Q: What surface of the target does the binder cover?

A: It covers a patch of strands bearing Phe and polar side chains, together with nearby loops that carry several charges. The target is the YcgL domain-containing protein DSZ28_05365 from Gammaproteobacteria, possibly just one domain of it, and the binder is a helical minibinder of 94 residues. All structures and effects on binding here are computed, not measured.

Q: The target sequence is: MKCFVYRSSRKPGAFLFVAERGEFSELPEALLKLFGTPEFSFEFPLTADRALKIGDAQEILEEIEKQGYFLQLPVEQEETGRR

The starting binder is: MSERELVWRLYESFRLDVNAFVITFGHPDIKEFAREMIREMEEAAETGSAERVKAKARKYIEKLKAIEAMKIPPWEEFGRSFRRALEEILRILA

This is the structural model for those sequences.
Amino acid sequence: MKCFVYRSSRKPGAFLFVAERGEFSELPEALLKLFGTPEFSFEFPLTADRALKIGDAQEILEEIEKQGYFLQLPVEQEETGRR
Amino acid sequence: MSERELVWRLYESFRLDVNAFVITFGHPDIKEFAREMIREMEEAAETGSAERVKAKARKYIEKLKAIEAMKIPPWEEFGRSFRRALEEILRILA
């Protein structure tokens, strides 16, 4: 499936993964409020065997199919190119 | 909006998107490439000059085209995504 990745406007480092660009109707209202207006970042083909640092690709794919999104919470890492 | 403000905002959005990719995939060699690309784009953006940012963007568009053409995941997706992002920056600053 093609996966669309969005950055949080309210919580830096949080990412939202969805199967259709711009489709957030399946997200709980409270989650979207905390996340803020999603800002599109990049897209990629998500397959069950894909190597991802953030988690197991098959589990992420299944979660998107089940609930319409996958939420990656922030990881405490220094951003590149600051200052 | 001044030219200085515009180029900094374009750079900052680009940096955040590159970081999101690096965090998602965790590919060490892509991370190394991304750090250098971001450093050079930041240096250009800090000058406040659209011409400096455009020159650096053109440099990296060529490198990212070559990376995209390798067709090796996740390098291919990295190259495509950020070539397109830099092309949009050139269009906005045209």

What does the binder edit Ser81Asn do?

A: Ser81, in helix 4, only grazes the target's Phe42 and Glu43. The edit is strongly favored by the calculation and gives the best design so far. Asn81 rests against Phe42 and hydrogen bonds to the backbone of Glu43, probably because its amide reaches a strand that serine is too short to engage.

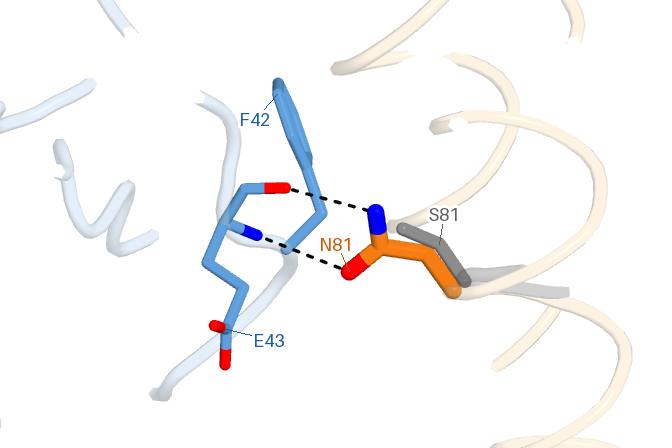
Ser81Asn is shown beside target Phe42 and Glu43, with the old side chain gray, the new one orange and target residues blue. Each close-up shows one of several predicted models, with close polar atoms joined by dashes; some don't hold up in repeat predictions, and the text doesn't count them.

Q: With Asn81 in place, what about Phe25Tyr?

A: Phe25, in the binder's helix 1, lies against target Phe44, Arg50 and Leu52. The edit is predicted to impair binding severely and is dropped. Tyr25 keeps those neighbors and hydrogen bonds to Arg50 and, backbone to backbone, to Lys53. Binder Arg84 gains a salt bridge to target Glu43, while binder Glu77 loses its packing on Phe44. The hydroxyl may fit poorly here, but the contacts do not explain so large a penalty.

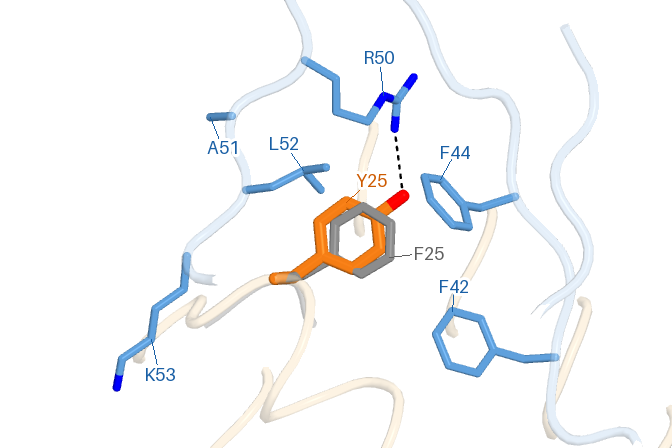
Phe25Tyr is shown with target Phe44, Arg50, Leu52 and Lys53.

Q: What if Leu16Glu, Asp17Trp and Phe25Val come together?

A: All are in helix 1. Leu16 leans on target Arg7, Asp17 forms a salt bridge with Arg7 and a hydrogen bond with Ser41, and Phe25 sits by Phe44. This candidate is heavily disfavored by the calculation. It has no reliably predicted placement on the target, so there are no new contacts to read and no single edit to blame.

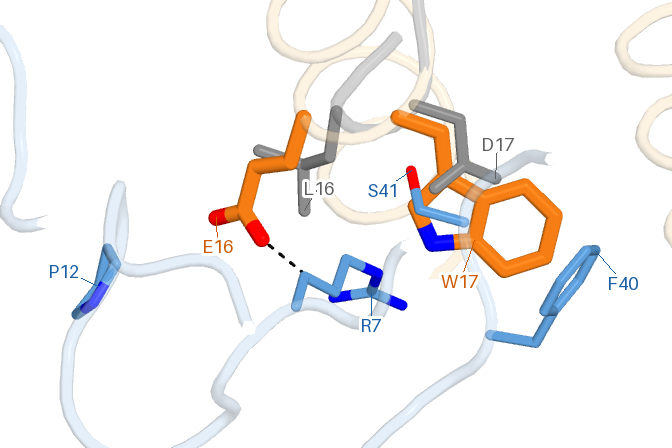
Asp17Trp and Leu16Glu are shown near target Arg7, Phe40 and Ser41.

Q: How does Glu77Asp fare?

A: Glu77, in helix 4, touches target Phe44 and Pro45 and forms a salt bridge with Arg50. Shortening it is predicted to improve binding, and Asp77 joins Asn81 in the best design so far. It gives up Pro45 but keeps Phe44 and the salt bridge. Binder Arg80 and Arg84 now pair with target Glu43, and Arg80 also hydrogen bonds to that residue's backbone. The shorter acid may let helix 4 settle better along the strand.

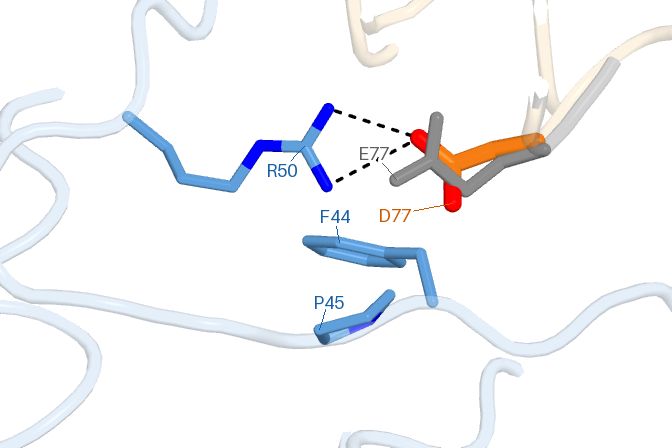
Glu77Asp is shown with target Phe44, Pro45 and Arg50.

Q: And Asp77Val at the same position?

A: Asp77 has just that contact with target Phe44 and the bridge to Arg50. The calculation strongly disfavors valine, so Asp stays. Val77 still touches Phe44 but cannot form a salt bridge, and binder Arg80 lets go of Glu43. The negative charge seems to matter, perhaps by anchoring this part of the helix.

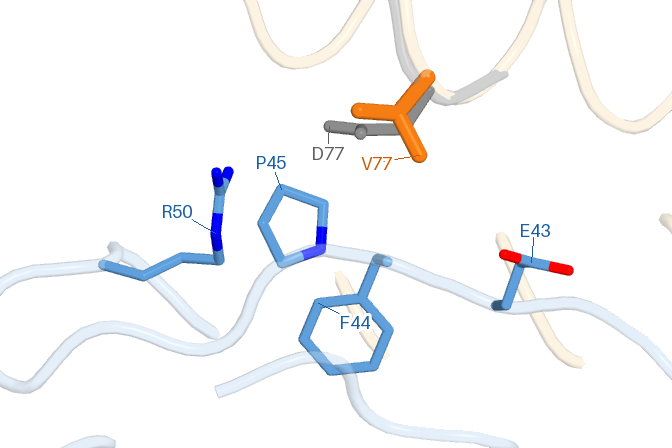
Asp77Val is shown with target Glu43, Phe44, Pro45 and Arg50.

Q: What happens with Arg84His?

A: Arg84, further along helix 4, forms a salt bridge with target Glu43. Predicted binding is essentially unchanged, and the edit is not kept. His84 makes no lasting contact with the target, which suggests that this bridge is dispensable, possibly because binder Arg80 already pairs with Glu43.

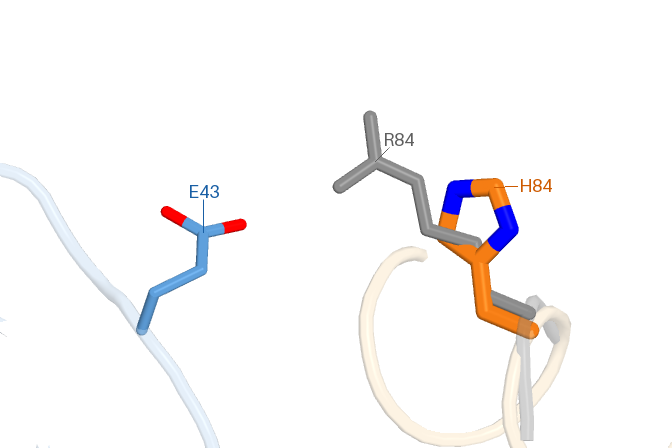
Arg84His is shown with target Glu43.

Q: What does Asp17Thr do on its own?

A: The binder's Asp17 pairs with target Arg7 and both touches and hydrogen bonds to Ser41. Threonine is predicted to impair binding and is left behind. It still touches Ser41 but loses the salt bridge and the hydrogen bond. Binder Phe25 picks up target Phe42, apparently too little to offset those polar links.

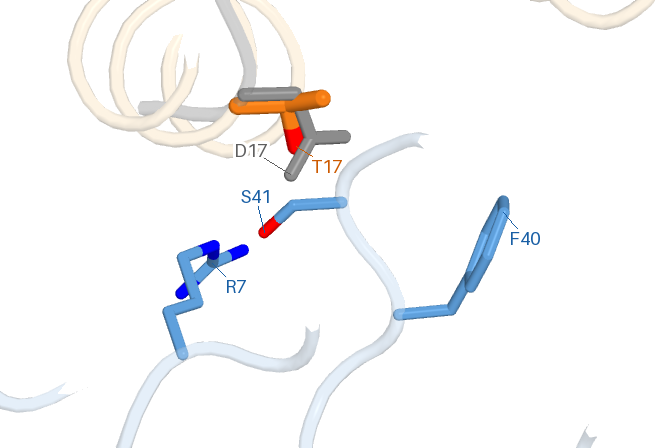
Asp17Thr is shown with target Arg7, Phe40 and Ser41.

Q: And Leu16Phe, next door?

A: The binder's Leu16 rests on target Arg7. The edit is disfavored by the calculation, so Leu remains. Phe16 rests on the same arginine, and the contacts offer no clear reason. A rigid ring may simply fit less well.

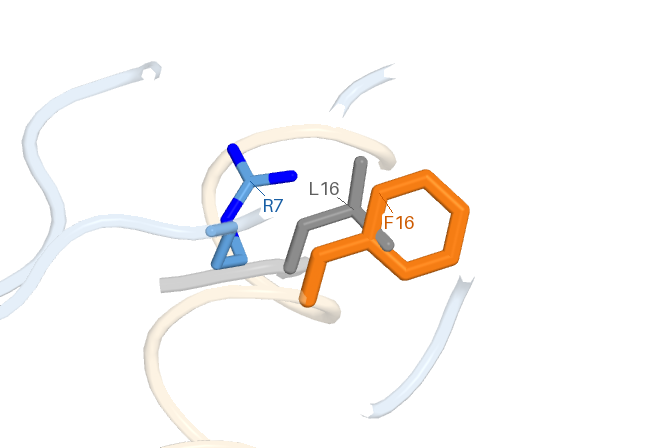
Leu16Phe is shown with target Arg7.

Q: How do Asp17Asn, Lys31Arg and Lys65Arg fare as a group?

A: Asp17 engages target Arg7 and Ser41, while Lys31 in helix 2 and Lys65 in helix 3 have no persistent target contact. The calculation is indifferent to this candidate, and none of it is carried forward. Asn17 trades the salt bridge for a hydrogen bond to Arg7, keeps Ser41 and adds a backbone hydrogen bond there. Arg31 forms a salt bridge with target Glu78, and Arg65 stays clear. Hydrogen bonding may be able to stand in for charge at position 17.

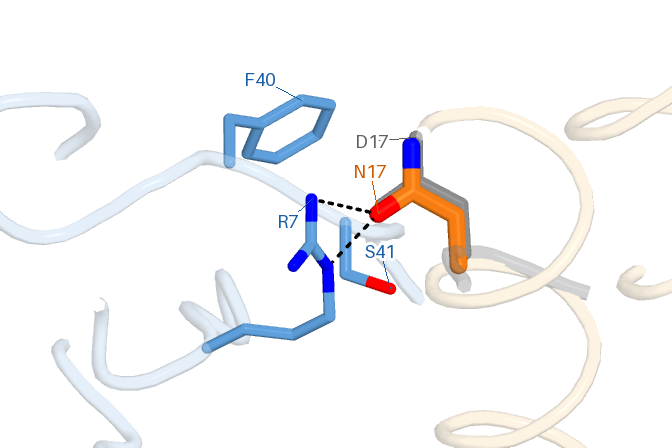
Asp17Asn is shown with target Arg7, Phe40 and Ser41.

Q: What about Asp17Glu, Ala20Val and Phe25Tyr?

A: In the best design so far, Asp17 meets target Arg7 and Ser41, Ala20 nestles against Arg7, Phe15 and Phe42, and Phe25 contacts Phe44 and Leu52. The combination is predicted to impair binding greatly and is discarded. No dependable arrangement of the complex emerges. Tyr25 was costly alone, so the other edits cannot be judged separately.

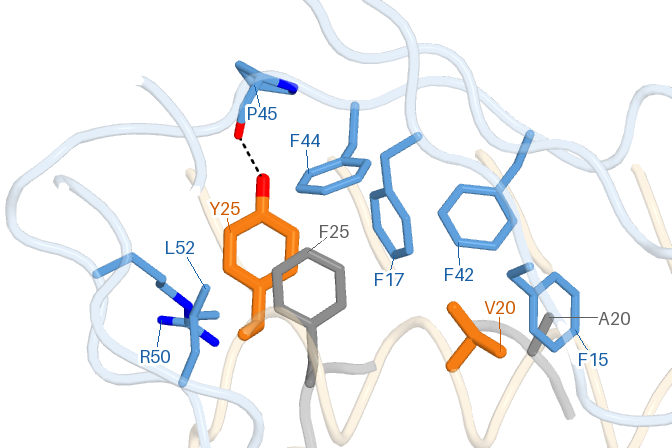
Phe25Tyr and Ala20Val are shown with target Phe15, Phe42, Phe44 and Leu52.

Q: And Asp17Thr, Ala20Glu and Phe25His at those positions?

A: These replace the same partner of target Arg7, the same alanine by Phe15 and Phe42, and the same ring on Phe44. The calculation sharply disfavors them, and again the binder's position is uncertain. Thr17 was already unfavorable, and putting polar groups against aromatic rings plausibly adds to the cost, though that is not isolated.

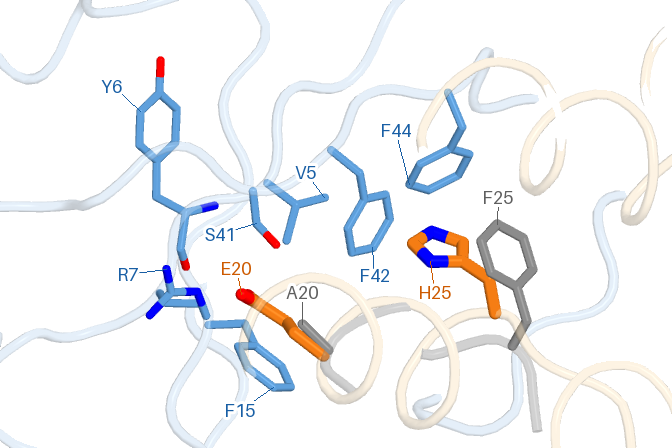
Phe25His and Ala20Glu are laid onto the earlier design's pose near target Arg7, Phe15, Phe42 and Phe44.

Q: What comes of Ile23Val, Phe25Leu and Gly26Trp?

A: Ile23 lies on target Phe15, Phe25 on Phe44 and Leu52, and Gly26, in the loop after helix 1, brushes Lys53. A large loss of binding is predicted, so the candidate is set aside. Val23 and Leu25 keep the same partners, and Trp26 lies against Lys53. Smaller side chains may fill the interface less well, or the loop may need glycine's flexibility, but the contacts do not settle it.

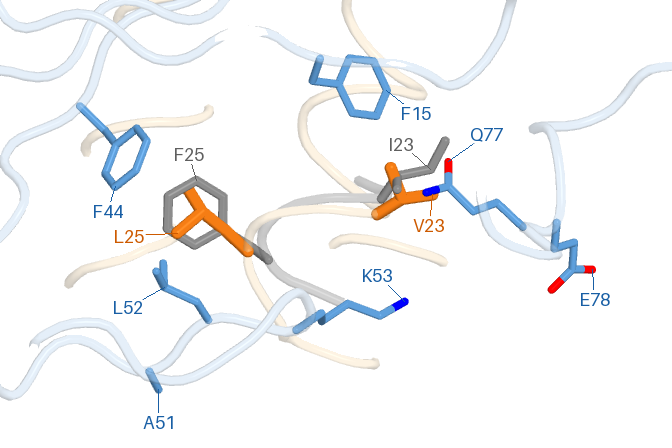
Phe25Leu and Ile23Val are shown with target Phe15, Phe44, Leu52 and Lys53.

Q: What about Asp17Asn with Glu32Lys and Ala66Glu?

A: Only Asp17 has steady target partners, Arg7 and Ser41, while Glu32 is in helix 2 and Ala66 in helix 3. This candidate is favored by the calculation, and all its edits enter the best design so far. Asn17 again hydrogen bonds to Arg7 and Ser41, while Lys32 and Glu66 form no stable target contact. Since Asn17 also appeared in a neutral candidate, the contacts do not explain the gain, and no single edit earns the credit.

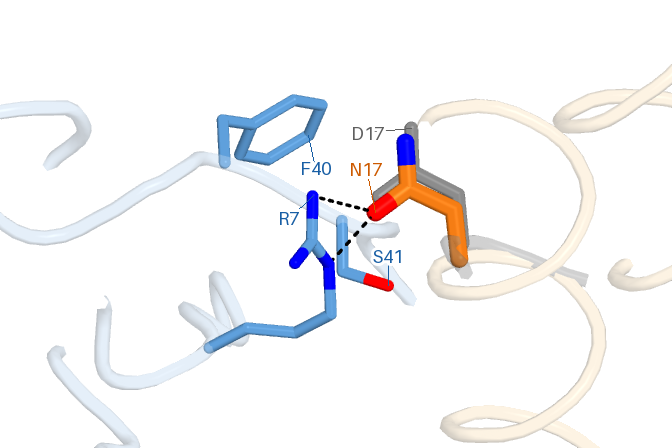
Asp17Asn is shown beside target Arg7, Phe40 and Ser41.

Q: From there, what do Lys31Gly, Pro74Arg and Asp77Thr do?

A: Lys31 skims target Glu78 and Thr80, the loop residue Pro74 skims Arg50, and Asp77 touches Phe44 and pairs with Arg50. Together the edits are predicted to impair binding badly, and they are dropped. Gly31 loses contact, and Arg74 only grazes Arg50 and Ala51. Thr77 keeps Phe44 without the salt bridge, while binder Arg80 leaves Glu43 and Ala20 leaves Arg7. The echo of Val77 points to the missing acid, though the other edits may contribute.

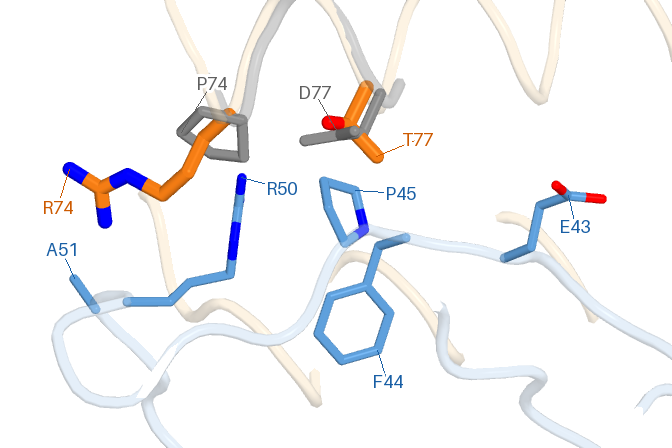
Asp77Thr and Pro74Arg are shown with target Glu43, Phe44, Arg50 and Ala51.

Q: How does Ala34Met turn out?

A: Ala34, in helix 2, makes only glancing contact with target Thr80. The edit leaves predicted binding about where it was and is not adopted. Met34 reaches target Glu79, but binder Asn17 loses a hydrogen bond to Ser41, and binder Thr24 loses its backbone bond to Ile54. The gain and losses may cancel.

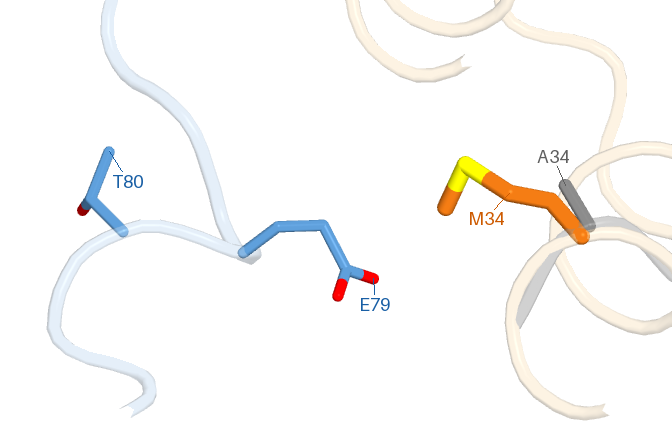
Ala34Met is shown with target Glu79 and Thr80.

Q: And Leu16Ile, Thr24Val and Phe25Gln?

A: Leu16 touches target Arg7. Thr24 sits against Phe17, Phe42 and Ile54, with backbone hydrogen bonds to Lys53 and Ile54, and Phe25 lies on Phe44, Arg50 and Leu52. The set is strongly disfavored by the calculation and is not kept. Ile16 retains Arg7, and Val24 adds Phe15 but loses the backbone bond to Ile54. Gln25 exchanges its packing for hydrogen bonds to Arg50 and the backbones of Ala51 and Lys53. Binder Asp77 gains Pro45, while Asn17, Ala20 and Arg80 lose contacts. Polar bonds probably cannot replace the ring's packing, although the edits are not separated.

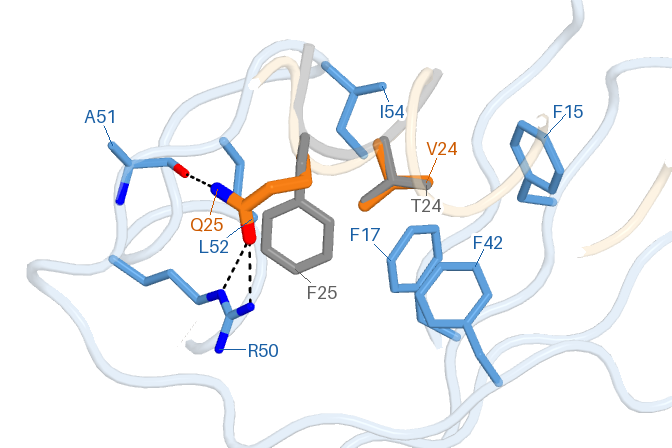
Thr24Val and Phe25Gln are shown with target Phe17, Phe42, Arg50, Leu52 and Ile54.

Q: What about Asn17Lys, Arg35His and Arg80Lys?

A: Asn17 hydrogen bonds to target Arg7 and Ser41, Arg35 in helix 2 rests on target Thr80, and binder Arg80 holds Glu43. The candidate is predicted to impair binding and is passed over. Lys17 touches Ser41 and bonds to the backbone of Phe40, but brings a positive charge close to Arg7. His35 and Lys80 disengage, as does binder Arg84, and Ala20 loses Arg7. Repulsion and the lost links to Glu43 may both contribute.

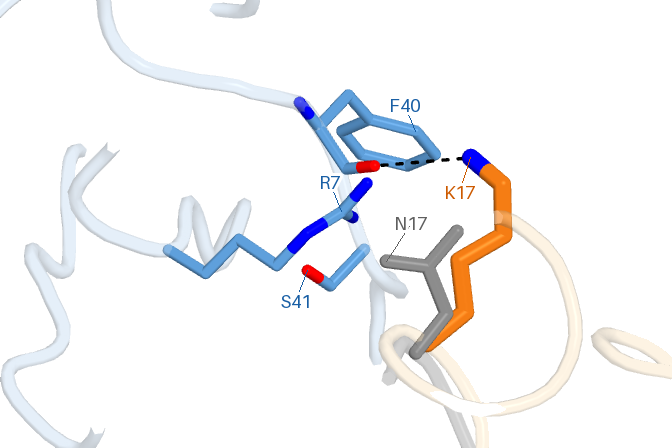
Asn17Lys is shown with target Arg7, Phe40 and Ser41.

Q: Which design is best overall?

A: It carries Asp17Asn, Glu32Lys, Ala66Glu, Glu77Asp and Ser81Asn. The calculation favors it by a wide margin over the start, and its interface is confidently predicted.

Its sequence is: MSERELVWRLYESFRLNVNAFVITFGHPDIKKFAREMIREMEEAAETGSAERVKAKARKYIEKLKEIEAMKIPPWEDFGRNFRRALEEILRILA

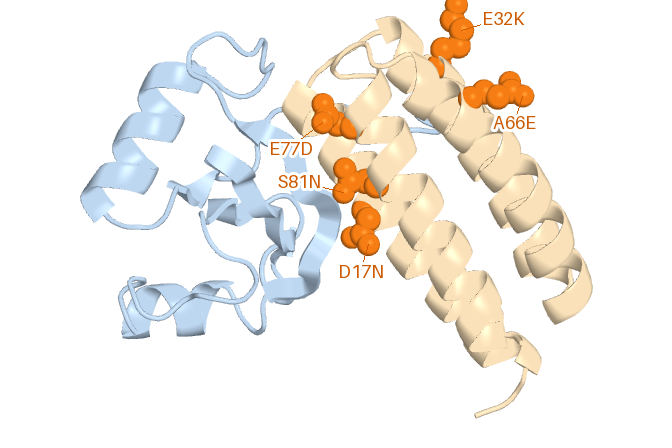
The final complex is shown with the target pale blue, the binder pale orange and the side chains that differ from the start as orange spheres.

Q: What does this target want from a binder?

A: The predictions favor a helix 1 that covers the target's aromatic patch with Ala20, Phe21, Ile23, Thr24 and Phe25, while Thr24 bonds to the loop backbone. Every candidate replacing Phe25 is strongly disfavored, though only Tyr appears alone. Beside target Arg7, they favor Leu over Phe at binder position 16, and Asn or Asp at 17, able to bond to both Arg7 and Ser41.

On helix 4, they favor a short acid at 77 facing target Arg50, and Asn at 81 reaching the backbone of Glu43. Binder Arg80 also engages Glu43, while Arg84 appears optional. Extra contacts from helix 2 bring no clear predicted gain. The predictions argue against removing the charge at 77, giving up the polar links at 17 and, more tentatively, placing a positive charge by Arg7 or enlarging Ala20.